Q: What is the starting design, and how does it sit on its target?

A: It is a nanobody against a SLAP domain-containing protein from Companilactobacillus keshanensis, possibly just one domain of it. Every structure and outcome here is computed rather than measured.

Target: MIRLQLAPNSDWKNDKKMVLDGVTYYRVSTNAWVKASDVYIYVYNKSKVRVNPDKNTRVIKPTGKLTDRALESSTDWKTDRYATINNEMYYRVSTEGFVKASEVHEYK

Starting nanobody: DVQLQASGGGSVQAGGSLRLSCVASQNIFSTTSGGWYRQVPGSQRERVALIFKKLIYYAGSVEGRFTISRDNAKNSIYLQMNNLKPEDSAVYYCRANYNRTYWGQGTQVTVSS

Folding the sequences together gives this model.
Amino acid sequence: MIRLQLAPNSDWKNDKKMVLDGVTYYRVSTNAWVKASDVYIYVYNKSKVRVNPDKNTRVIKPTGKLTDRALESSTDWKTDRYATINNEMYYRVSTEGFVKASEVHEYK
Amino acid sequence: DVQLQASGGGSVQAGGSLRLSCVASQNIFSTTSGGWYRQVPGSQRERVALIFKKLIYYAGSVEGRFTISRDNAKNSIYLQMNNLKPEDSAVYYCRANYNRTYWGQGTQVTVSS
């Protein structure tokens, strides 16, 4: 199931999309719309990821802002959702911490 | 290492269609992001479409005209390009992210008016 995450930390299902004056909106209830730029789309998925061996991966907030945190290369982390943030794919590794899917890989 | 082989480029008139294919040497698209990028000489390579599990992204300039898809049995991703415009002319590259970033060779798409 594809879900929207509003800031702060509330989950909504959307059923319609519209573009108004070049701005994309999602409908979240009968008369409620949110800007696509204020939310991220995610899928619930528990898994495990390993940071790729070539470099550490920087952690971002769901807003897309970099944090001071990086995860060390070749270390293992649990994840519970993957998401699109700033037109890029991410895994969530902590309550508000995301890492690029291109810089980690799932393992078993 | 993973190898990517892109194909399907060519020349078409505006309004035409092309289908790009990218075959990976092993099963990587089921759990990693795959994507299509394009580049015009003198410009930066731009993201066209991404596919990652159940999520898909399109650049605004191609949404509604291009469709990315994946066939895990064939280790492949595809880009169906419909209603092509001269502005879509570029070298198209497929990309896969596994334990590192892999790029396919470019395939030229040329759309004449």

Numbering is sequential along each chain, with no antibody scheme. The nanobody's CDR2 loop lies across target strands, with Phe52 and Leu55 against the target's Tyr82 and Met89. Its CDR3 reaches target Asn52, Ser102 and His105, while framework Arg47 and Glu63 form salt bridges with target Glu88 and Lys17. Each round tests nanobody swaps against the baseline, the best design so far.

Q: Does lysine 54 to tyrosine improve or worsen binding?

A: It worsens predicted binding greatly. In CDR2, Lys54 rests on target Val43 and hydrogen-bonds through its backbone to target Tyr82. The variant finds no reliable pose, perhaps because a rigid ring fits poorly here.

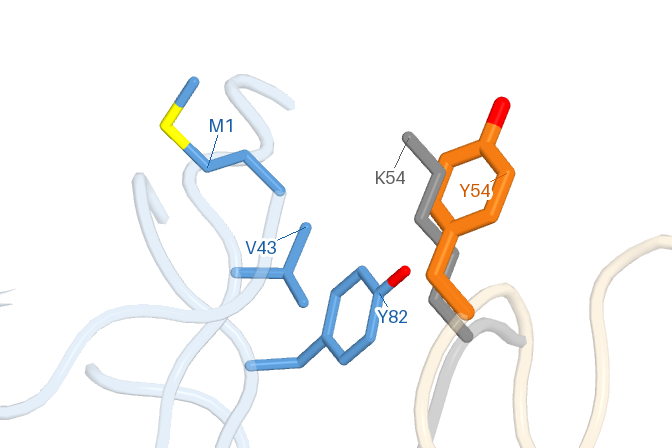
Lysine 54 to tyrosine near Met1, Val43 and Tyr82, with the old side chain gray, the new one orange and target residues blue. In every panel, a dashed line is a polar contact in that particular model; only those that persist from model to model count as bonds in the text.

Q: With phenylalanine 52 to tyrosine and tyrosine 98 to leucine, is the binder stronger or weaker?

A: Much weaker, by prediction. Phe52 nestles among target Tyr82, Met89, Tyr91 and Ala101, while Tyr98 in CDR3 meets target His105. The variant's placement is uncertain, and either swap could be responsible.

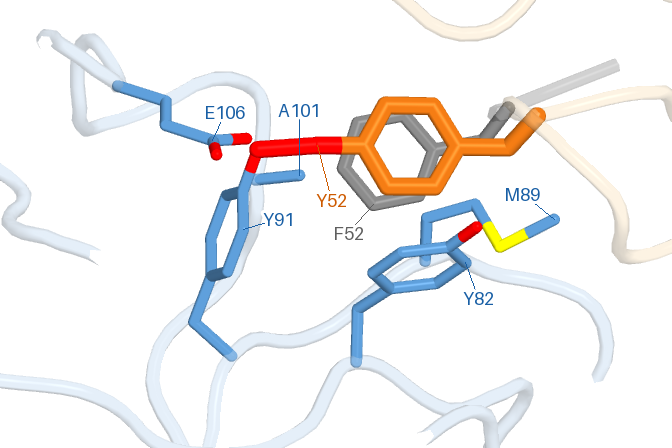
Phenylalanine 52 to tyrosine among target Tyr82, Met89, Tyr91 and Ala101.

Q: Is isoleucine 56 to valine positive, negative or null for affinity?

A: Most likely null, as modelled. Both side chains only graze target Met89 from CDR2, so the missing carbon seems dispensable.

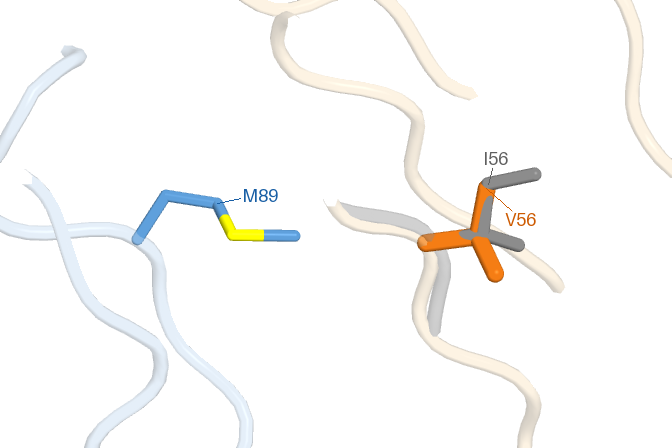
Isoleucine 56 to valine beside target Met89.

Q: Does asparagine 97 to tyrosine make a better binder?

A: No, a poorer one is predicted. Either residue lies against target Ser102 from CDR3. Nanobody Tyr57 gains a hydrogen bond to target Asn87, but Tyr98 leaves target His105. The larger ring may disturb the loop.

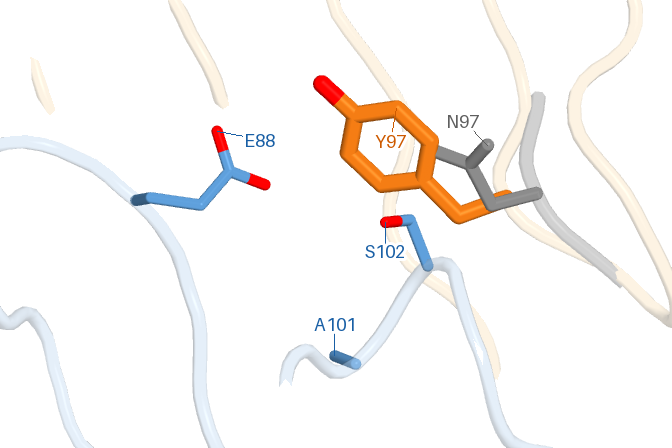
Asparagine 97 to tyrosine near target Glu88, Ala101 and Ser102.

Q: Does lysine 53 to arginine help or hurt?

A: It hurts predicted binding. From CDR2, Lys53 hydrogen-bonds to target Asn45, leans on Tyr82 and forms a salt bridge with Glu106. Arginine keeps the charge but yields no dependable pose, suggesting that shape matters too.

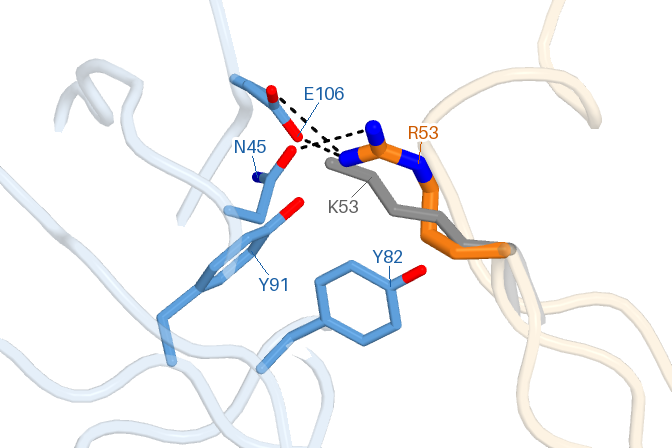
Lysine 53 to arginine among target Asn45, Tyr82, Tyr91 and Glu106.

Q: Stronger or weaker with tyrosine 57 to valine and threonine 101 to valine?

A: Neither; predicted binding is equivalent. CDR2 position 57 trades target Asn87 for Met89, and the new Val101 in CDR3 brushes target Ser102. Nanobody Leu55 gains target Thr84 and Asn97 bonds to target Ala101's backbone, but Tyr98 loses target His105. Neither swap is kept.

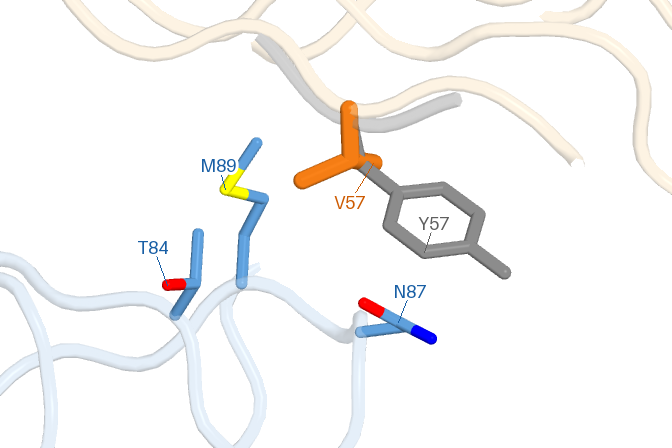
Tyrosine 57 to valine near target Thr84, Asn87 and Met89.

Q: How does arginine 95 to histidine rate?

A: Negative for predicted affinity. Neither residue holds a steady target contact from CDR3, yet nanobody Leu50 comes off target Met89, so the effect may be indirect.

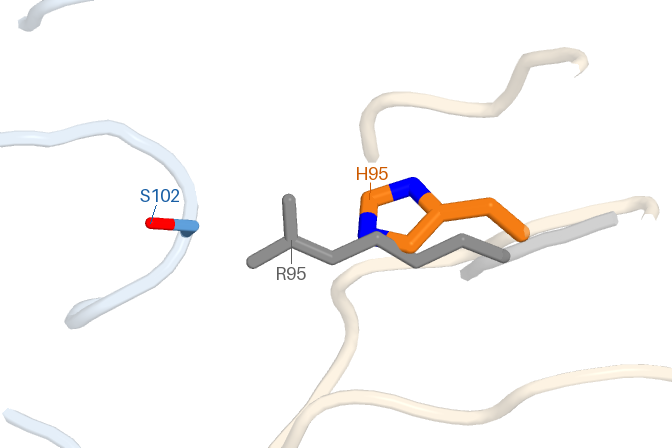
Arginine 95 to histidine with target Ser102.

Q: Is leucine 55 to isoleucine an improvement?

A: No, it is modelled as poorer. Leu55 fits among target Ile2, Val43, Tyr82, Ala83 and Met89, and isoleucine loses Ile2 and Ala83. Branching closer to the backbone probably suits this patch less well.

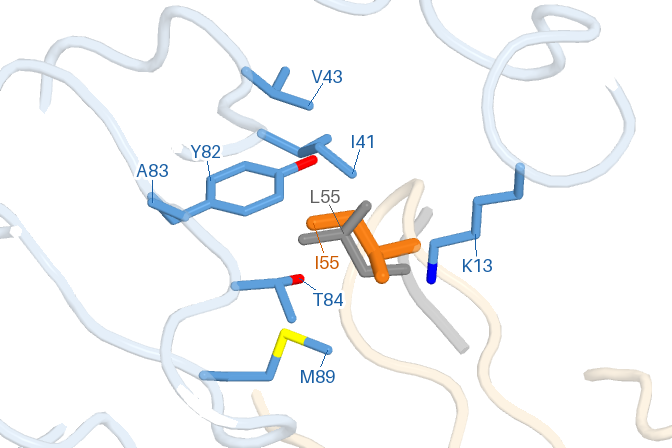
Leucine 55 to isoleucine near target Val43, Tyr82, Ala83 and Met89.

Q: Do leucine 50 to histidine and asparagine 99 to methionine improve or worsen binding?

A: Neither; the prediction looks neutral. In CDR2, His50 only skims target Met89, where leucine sat against it. In CDR3, Met99 keeps asparagine's backbone bond to target Asn52 and its contact with His105, though nanobody Tyr98 loses that histidine. The separate effects are unknown, and the baseline stands.

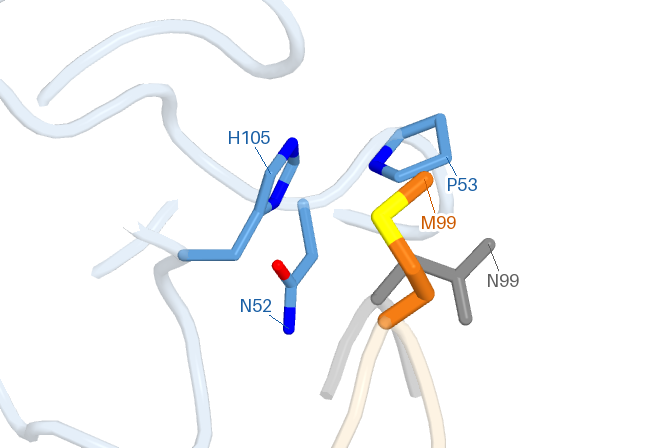
Asparagine 99 to methionine near target Asn52, Pro53 and His105.

Q: Is the arginine 100 to serine variant stronger or weaker?

A: Weaker, by prediction. Both residues scarcely reach target Asn52 from CDR3. Nanobody Tyr98 loses target His105, but that also happens in neutral rounds, so the cause is unclear.

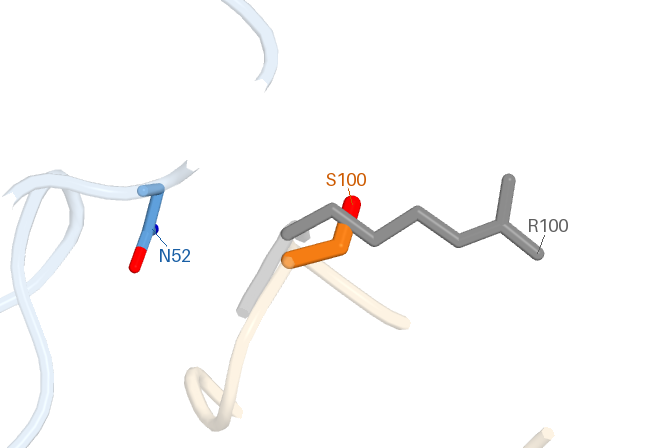
Arginine 100 to serine beside target Asn52.

Q: Positive, negative or null for asparagine 99 to isoleucine?

A: Most likely positive, as modelled, and it joins the baseline. Ile99 retains the backbone bond to target Asn52 and the His105 contact, and adds target Pro53. Proline's nonpolar ring plausibly suits this branched hydrocarbon; methionine, though also nonpolar, does not make that contact.

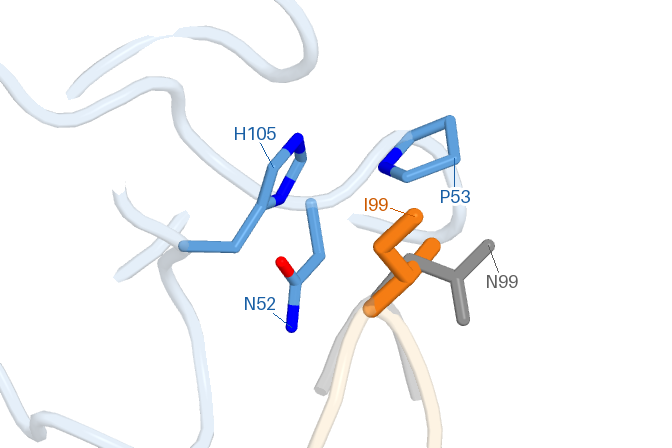
Asparagine 99 to isoleucine near target Asn52, Pro53 and His105.

Q: Does isoleucine 56 to phenylalanine beat that baseline?

A: No, its predicted binding is poorer. The ring still just grazes target Met89, and the contacts do not explain the drop.

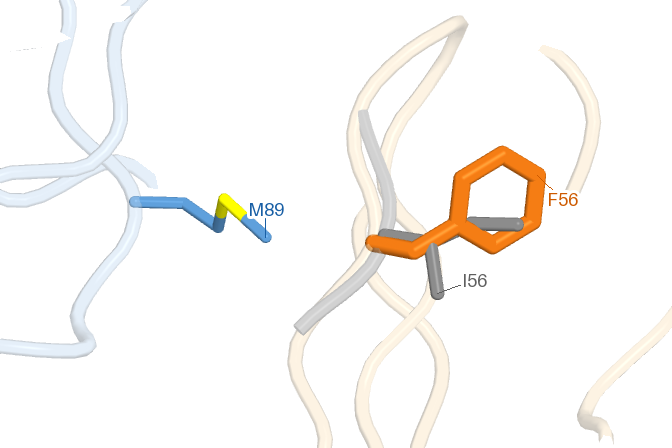
Isoleucine 56 to phenylalanine beside target Met89.

Q: Does asparagine 97 to threonine help or hurt?

A: Neither, in the prediction, so Asn97 stays. Threonine also sits against target Ser102. This spot appears to accept small polar residues more readily than tyrosine.

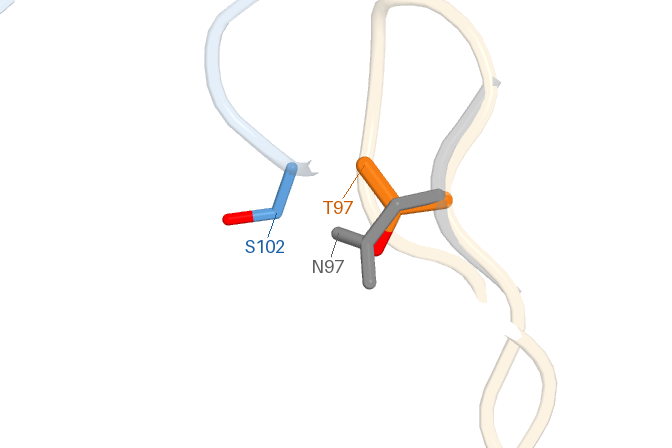
Asparagine 97 to threonine beside target Ser102.

Q: Stronger or weaker with serine 33 to valine?

A: Stronger, by prediction, and the swap is carried forward. Ser33 in CDR1 has no lasting target contact, whereas valine meets target Met89 and Ala101. It probably extends the nonpolar cluster around nanobody Phe52.

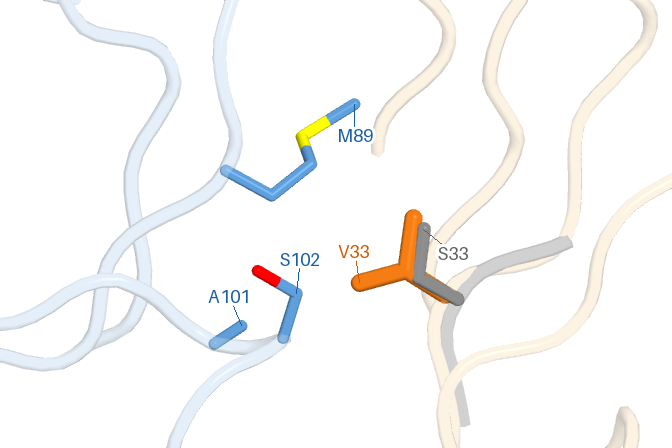
Serine 33 to valine near target Met89, Ala101 and Ser102.

Q: How does phenylalanine 52 to leucine rate?

A: Null for predicted affinity, so Phe52 remains. Leucine keeps target Tyr82 and Met89 but loses Tyr91 and Ala101, while nanobody Leu55 trades target Ile2 for Thr84. An aromatic ring seems optional on this baseline.

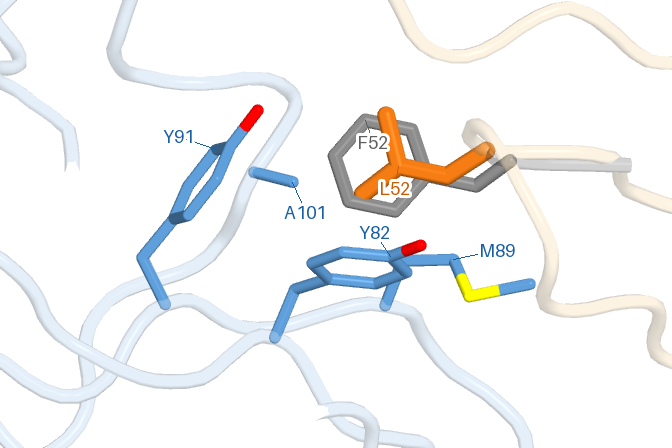
Phenylalanine 52 to leucine among target Tyr82, Met89, Tyr91 and Ala101.

Q: On the present baseline, is leucine 55 to isoleucine better?

A: No, it is again predicted to be poorer. This time it keeps target Ala83 but still misses Ile2, consistent with a preference for leucine's shape.

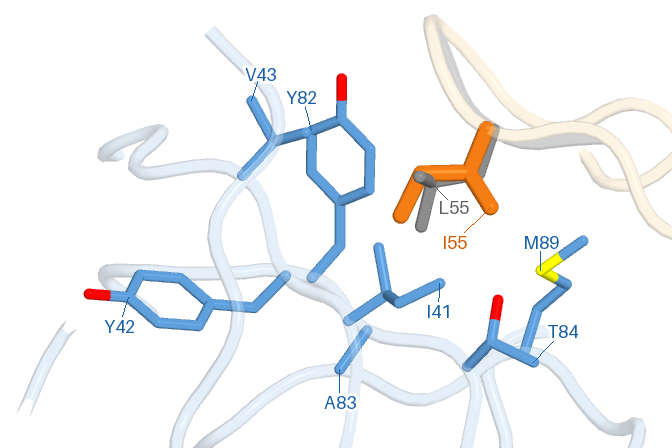
Leucine 55 to isoleucine near target Val43, Tyr82, Ala83 and Met89.

Q: Does lysine 53 to glutamate improve or worsen binding?

A: It worsens predicted binding greatly, and no trustworthy pose emerges. A negative charge replaces the salt-bridge partner of target Glu106, so repulsion is likely. Given the arginine result, the site seems to need both lysine's charge and its shape.

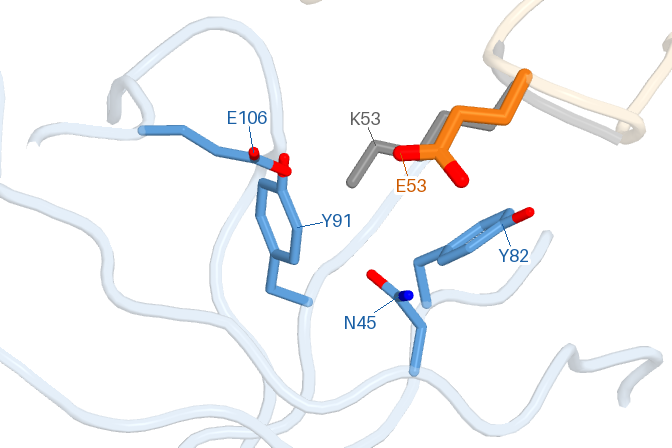
Lysine 53 to glutamate, laid onto the earlier design's pose, near target Asn45, Tyr82, Tyr91 and Glu106.

Q: Is phenylalanine 52 to methionine stronger or weaker?

A: Weaker, as modelled. Methionine touches the same target Tyr82, Met89, Tyr91 and Ala101, so the contacts give no explanation. Its flexibility may carry a cost that phenylalanine and leucine avoid.

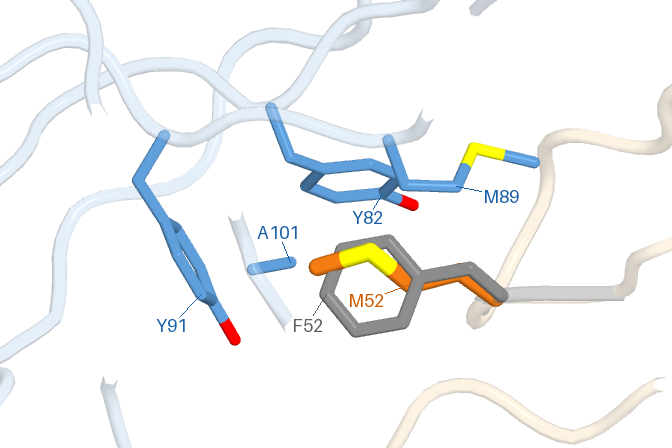
Phenylalanine 52 to methionine among target Tyr82, Met89, Tyr91 and Ala101.

Q: How do glycine 34 to alanine and tyrosine 57 to valine rate together?

A: Positive for predicted affinity, and both are kept. Like glycine, Ala34 in CDR1 has no steady target contact. Val57 leaves target Asn87 for Thr84 and Met89. Nanobody Thr31 gains target Glu106, Leu55 gains target Thr84, and Tyr98's backbone bonds to target Asn52. Val57 also appears in a neutral pair, so neither swap can take sole credit.

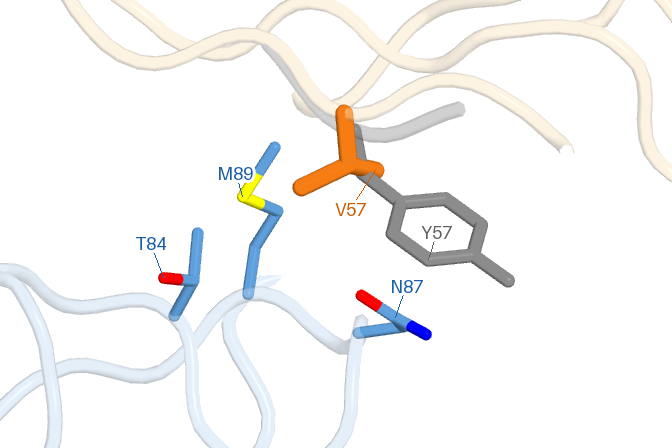
Tyrosine 57 to valine near target Thr84, Asn87 and Met89.

Q: Which design is best overall?

A: This one, carrying Val33, Ala34, Val57 and Ile99. It is predicted to bind far better than the start, with a confidently modelled interface.

Final nanobody: DVQLQASGGGSVQAGGSLRLSCVASQNIFSTTVAGWYRQVPGSQRERVALIFKKLIVYAGSVEGRFTISRDNAKNSIYLQMNNLKPEDSAVYYCRANYIRTYWGQGTQVTVSS

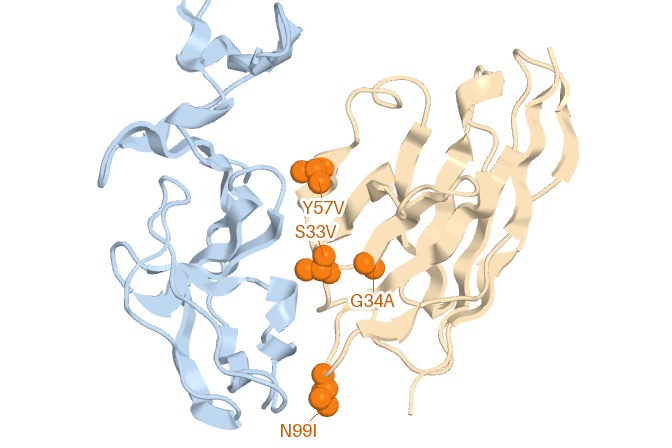
The whole final complex, with the target pale blue, the nanobody pale orange and side chains that differ from the start as orange spheres.

Q: What does this target want from a binder?

A: The predictions favor nonpolar cover over the target's Tyr82 and Met89 patch: leucine at nanobody position 55, phenylalanine or leucine at 52, and valine at 33. Ala34 and Val57 are supported only as a pair. Around that patch, they favor Lys53 facing target Glu106 and Lys54 against target Val43. The salt bridges from nanobody Arg47 and Glu63 persist but go untested.

In CDR3, they favor isoleucine at 99 against target Pro53 and His105, a small polar residue at 97, and keeping Arg95 and Arg100 despite their scant contact. They argue against arginine or glutamate at 53, isoleucine at 55, methionine at 52, and bulky aromatic rings at 54, 56 and 97.